# Nanobody substitutions against a Sphingomonadales STAS/SEC14 domain-containing protein

Target, a STAS/SEC14 domain-containing protein from Sphingomonadales: MSAEFSIEADPSRDLIRIRMSGFFTQADLLEFLAARRDAHAELHCGPNQHLTLNDLREMKIQSQEMVDAFRAILADPLYRSRRLAFVVGPTLARTQLMRALDARNARCFEDRWTAEAWLHLESAEAA

Starting nanobody (VHH), numbered sequentially along the chain: EVQLVESGGGLVQAGGSLRLSCAASGRIPSDYFMGWFRQAPGKERTFVARIFWLIGFTYYADSVKGRFTISRDNAKNTVYLQMNSLKPEDTAIYYCAAGWNLANPGENDYWGQGTQVTVSS

All structures and changes in binding were computed, and none was checked by experiment.

## L54G

The binder was altered by L54G, and its predicted grip on the target loosened. The substitution removed a hydrophobic side chain from CDR2. Neither the starting design nor this mutant could be placed reliably on the target, so contacts offered no explanation. The starting design remained the parent, the best design so far.

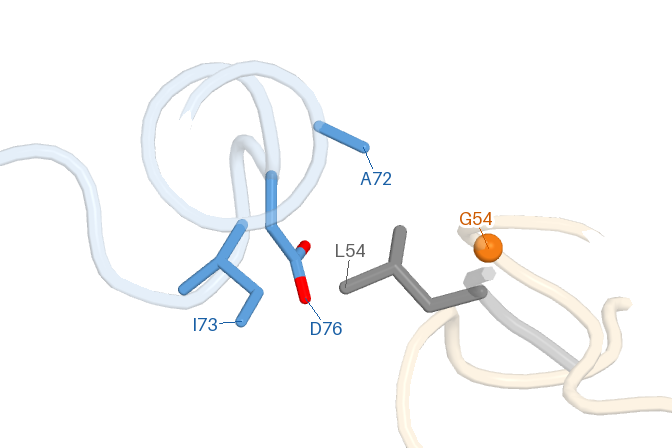
L54G near target A72, I73 and D76, with the old side chain in gray, the new in orange and target residues in blue. Throughout, dashed lines are the polar contacts of just the one model drawn; some don't hold up in repeat predictions, and the text doesn't count them.

## P29L

The P29L mutant, modelled with the target, was seemingly a stronger binder and became the parent. It adopted a defined binding position, although the binder's new L29, in CDR1, made no lasting contact itself. Proline restricts the backbone, so replacing it may have let the loop present its neighbouring residues better.

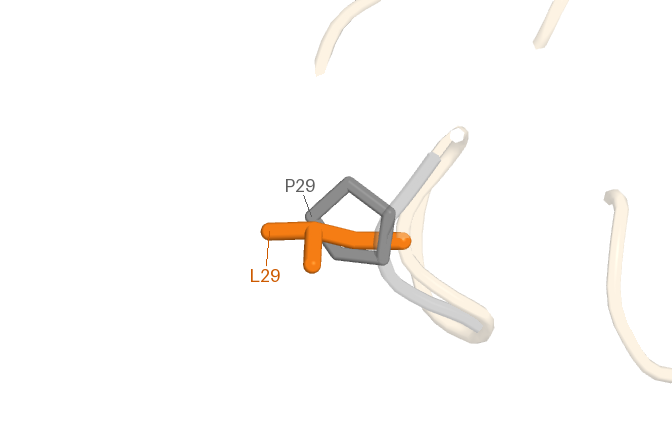
P29L, with no target residue close enough to be drawn.

## D31T

After D31T, the binder was predicted to hold the target far more loosely than the parent did. In the parent, CDR1 residue D31 formed a salt bridge with target R37 and a hydrogen bond to target Y79. Threonine has no charge to pair with arginine, which may explain why the mutant had no dependable docking position. It was dropped.

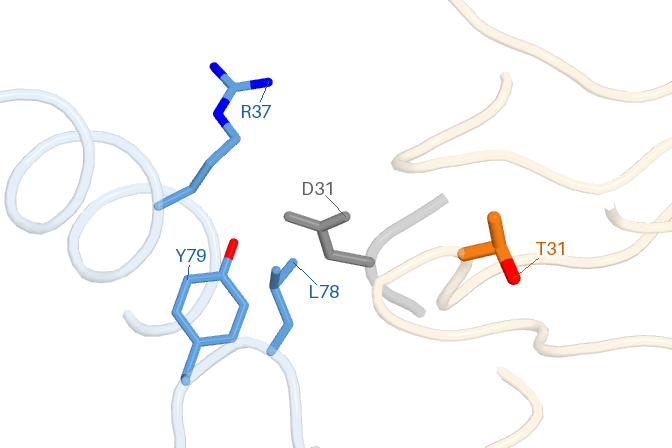
D31T with target R37, L78 and Y79.

## R27K

With R27K engineered into the binder, the target was expected to find it an essentially unchanged partner. CDR1 residue R27 only grazed target L78, and lysine kept the positive charge without making a steady contact. That marginal touch apparently mattered little, and the parent kept R27.

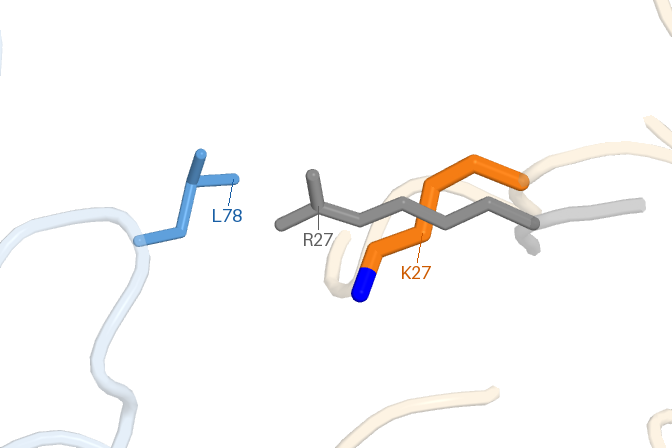
R27K beside target L78.

## L54N

For this binder, L54N greatly hindered predicted binding and was discarded. The parent's L54 rested against target I73 and D76, whereas the mutant had no well-defined complex. Asparagine is polar and would cover the isoleucine poorly. Together with the earlier glycine result, this suggested that the position needed hydrophobic bulk.

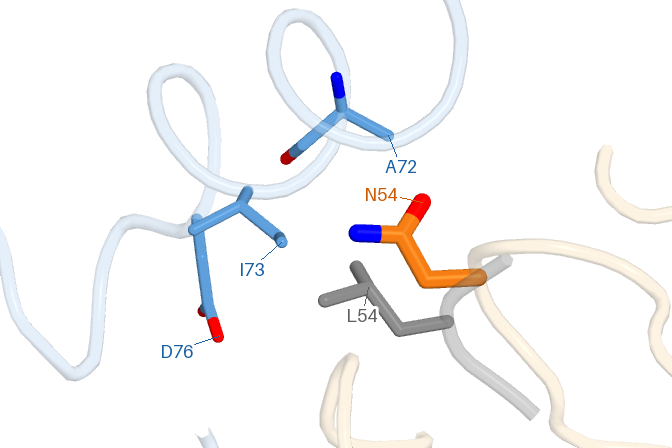
L54N with target A72, I73 and D76.

## D31N

In terms of predicted binding, D31N made the binder inferior to the parent. Asparagine has nearly the shape of aspartate and could in principle still hydrogen-bond to target Y79, but it cannot form the salt bridge with target R37. The binding position again became uncertain. Both neutral replacements pointed to a need for negative charge, and D31 stayed.

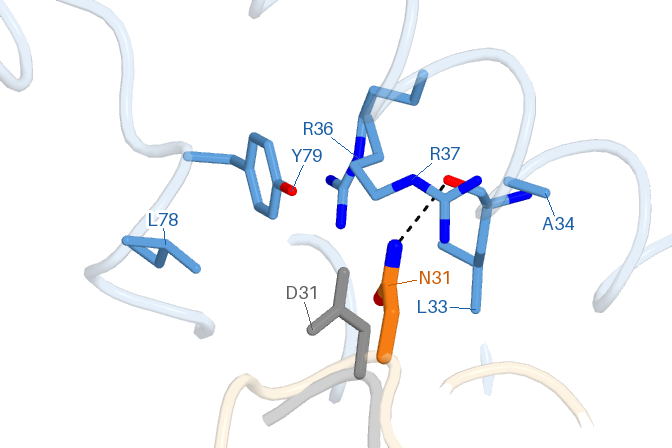
D31N among target L33, A34, R36, R37, L78 and Y79.

## G106D

The binder was altered by G106D in CDR3, and its computed grip stayed about as it was. Neither glycine nor aspartate engaged the target consistently, so the added charge had no partner there. Elsewhere, binder F57 lost its packing on target E65 and A69, at no evident cost. The substitution was not carried forward.

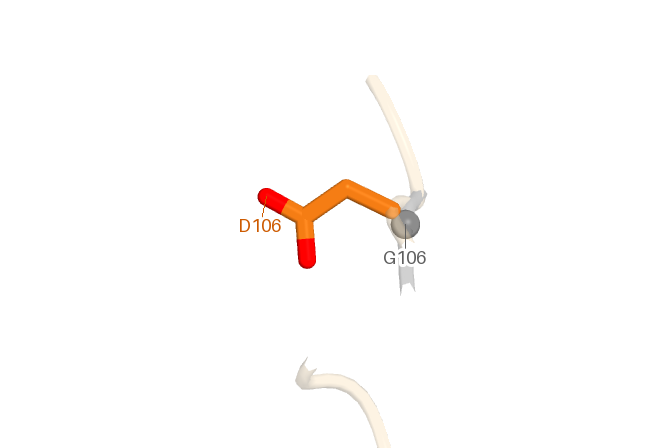
G106D, with no target residue within drawing range.

## F57L

Modelled in complex with the target, the F57L mutant appeared to be a much weaker binder and was set aside. The parent's F57, in CDR2, lay across target Q26, L29, L30, E65 and A69, all in helices. Leucine is hydrophobic too, but it probably could not span this surface as the flat ring did, and no reliable binding arrangement emerged.

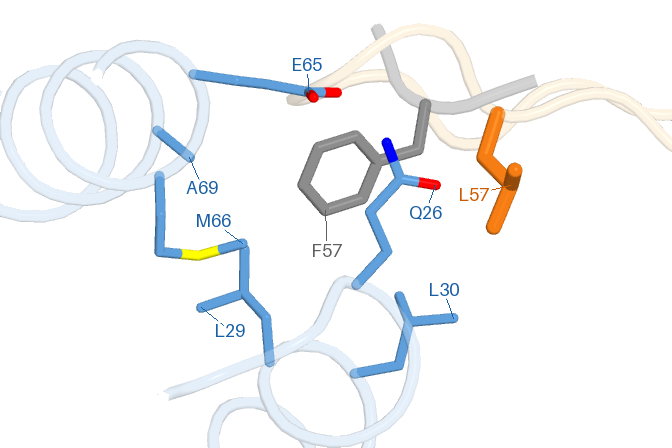
F57L with target Q26, L29, L30, E65, M66 and A69.

## F57Y

After F57Y, the binder was expected to hold on more loosely than the parent, which therefore kept F57. Tyrosine preserved the ring and cost less than leucine had, but the mutant's placement was still uncertain. Its hydroxyl may have been crowded or left without a hydrogen-bond partner in the patch around target L29, L30 and A69.

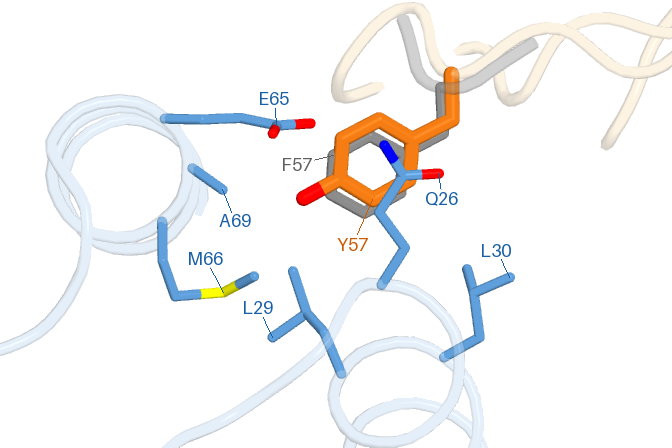
F57Y beside target Q26, L29, L30, E65, M66 and A69.

## F57V

With F57V in the binder, the target was predicted to find it a far looser partner. Valine is much shorter than phenylalanine and presumably could not reach from target L29 and L30 across to E65 and A69. The model gave no trustworthy complex, and the mutant was dropped.

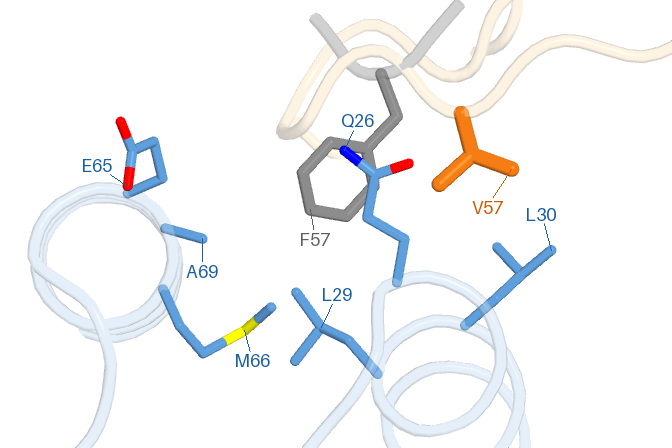
F57V and target residues Q26, L29, L30, E65, M66 and A69.

## F57I

F57I severely hindered binding in the model, leaving the parent in place. Isoleucine offered more hydrophobic bulk than valine, yet the defined fit of F57 against the target's helical surface was lost again. All the aliphatic replacements fared worse than tyrosine, suggesting that the ring's size and flatness mattered beyond hydrophobicity alone.

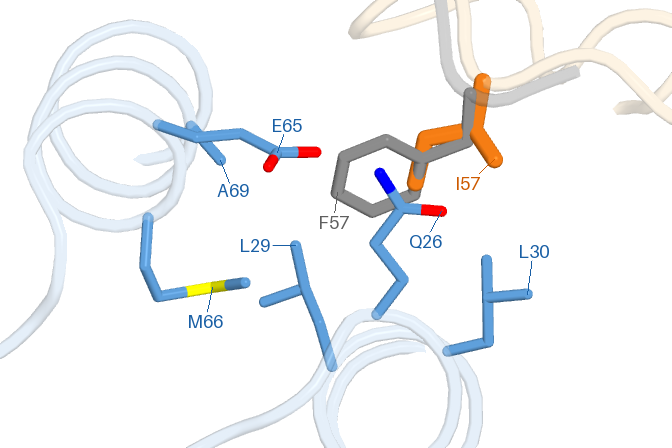
F57I near target Q26, L29, L30, E65, M66 and A69.

## W100M

In terms of binding the target, W100M presumably left the binder on par with the parent. Both tryptophan and methionine at this CDR3 position packed against target R37. An arginine offers nonpolar surface along its side chain, which a flexible methionine could apparently cover well enough. The substitution was not adopted.

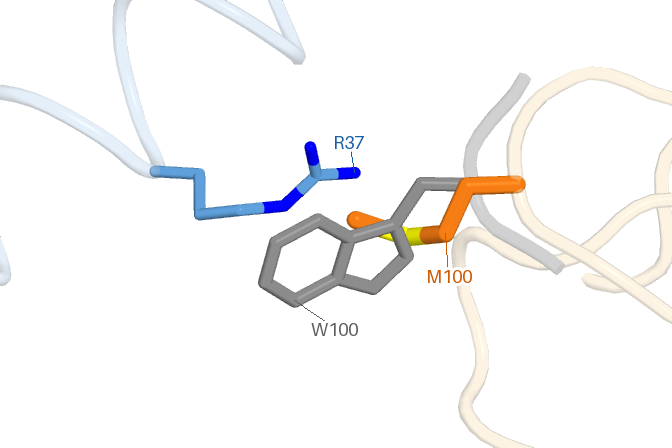
W100M beside target R37.

## D31E

The binder was altered by D31E, which tightened its predicted grip and gave a new parent. Aspartate had paired with target R37 and hydrogen-bonded to Y79. Glutamate gave up that hydrogen bond but formed salt bridges with both R36 and R37, and also packed against R37. It retained the charge that threonine and asparagine lacked, and its extra methylene probably supplied the reach to R36.

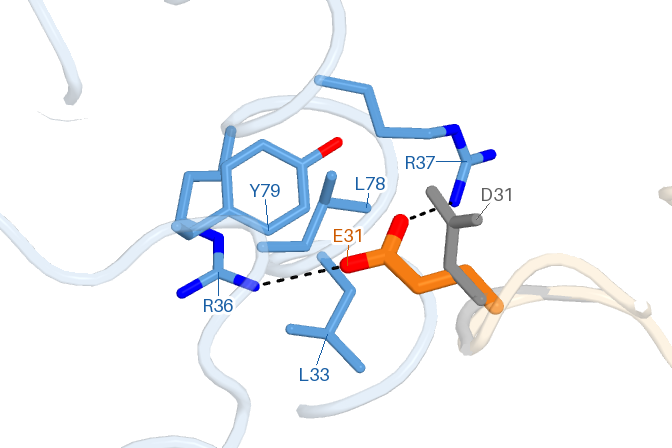
D31E with target L33, R36, R37, L78 and Y79.

## W100Y

The W100Y mutant, modelled on the parent that now carried E31, was seemingly a stronger binder and became the next parent. Tyrosine packed on target R37, just as tryptophan and methionine had, so the contacts did not account for the gain. Its smaller ring may have fitted better against an arginine also engaged by binder E31.

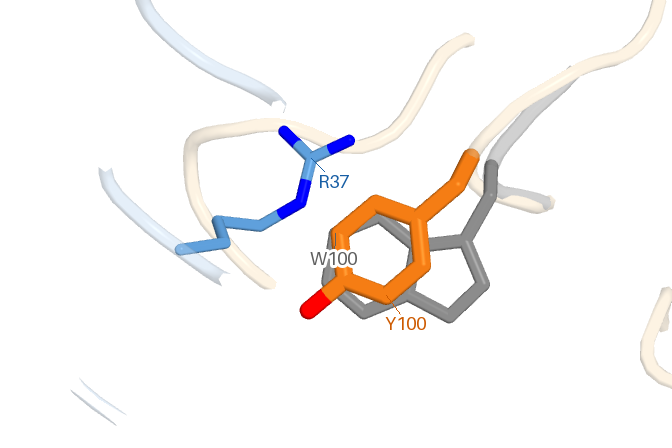
W100Y beside target R37.

## S30R

After S30R, the binder's computed hold on the target was looser than the parent's. CDR1 residue S30 had hydrogen-bonded to D76 in a target loop, while arginine merely brushed D76 and P77. No salt bridge formed despite the opposite charges, perhaps because arginine was too long for a spot that serine fitted closely. S30 was retained.

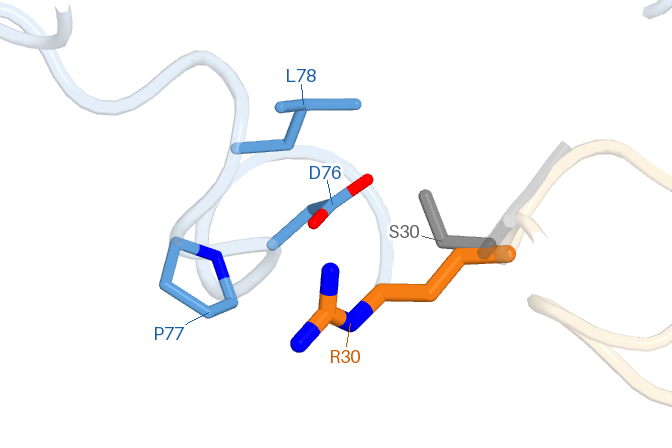
S30R with target D76, P77 and L78.

## W53R

With W53R engineered into the binder, the target was predicted to find it a tighter partner, and the substitution was kept. Neither side chain at this CDR2 position made a persistent target contact. Nearby, however, binder I55 gained packing on target L29, and binder F57 on target L30. The benefit was probably indirect, with the loop settling more closely once the tryptophan was gone.

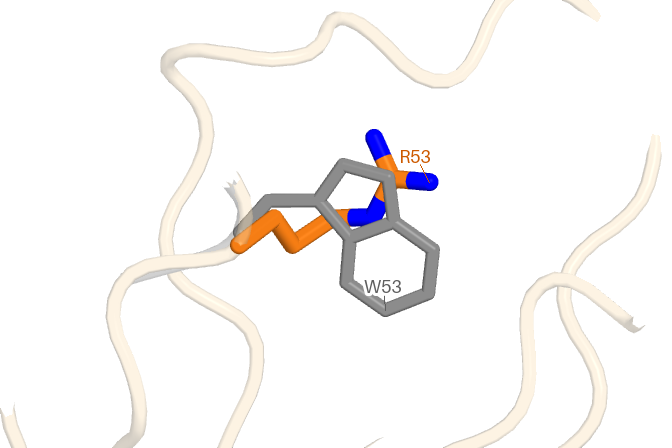
W53R, with no target residue near enough to be shown.

## P29L+D31E+W53R+W100Y

The best design overall carried these four substitutions. It was predicted to bind far better than the starting nanobody, and its interface was modelled with confidence.

Final sequence: EVQLVESGGGLVQAGGSLRLSCAASGRILSEYFMGWFRQAPGKERTFVARIFRLIGFTYYADSVKGRFTISRDNAKNTVYLQMNSLKPEDTAIYYCAAGYNLANPGENDYWGQGTQVTVSS

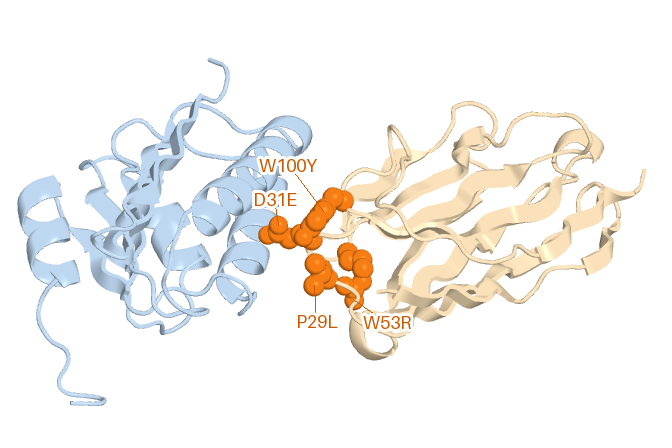
The whole final complex, with the target in pale blue, the binder in pale orange and side chains that differ from the start as orange spheres.

## What the target wants from a binder

The predictions favored hydrophobic coverage of the target's helices, mainly by CDR2. Binder F57 packed on target Q26, L29, L30 and M66 in the final model, and phenylalanine outperformed every replacement tried. Binder L54 covered target I73 and D76 and seemed to need a sizeable nonpolar side chain. Other binder residues completed the patch, though they were never varied: I55 on target L29, A69 and I73, F52 on L30 and L33, F33 on L30, and Y59 with a hydrogen bond to Q26.

Beside this patch, the predictions favored an acid at binder position 31. Glutamate did best, pairing with target R36 and R37 and packing on L33 and R37, despite lying near the like charge of D76. Tyrosine was preferred at binder position 100, against target R37, and a small hydrogen-bonding serine at position 30, facing target D76. Binder L29 and R53 were favored without steady contacts of their own, possibly through loop shape.

The changes to avoid, according to the predictions, were neutralizing binder position 31, putting an aliphatic residue or tyrosine at 57, making 54 tiny or polar, and placing arginine at 30.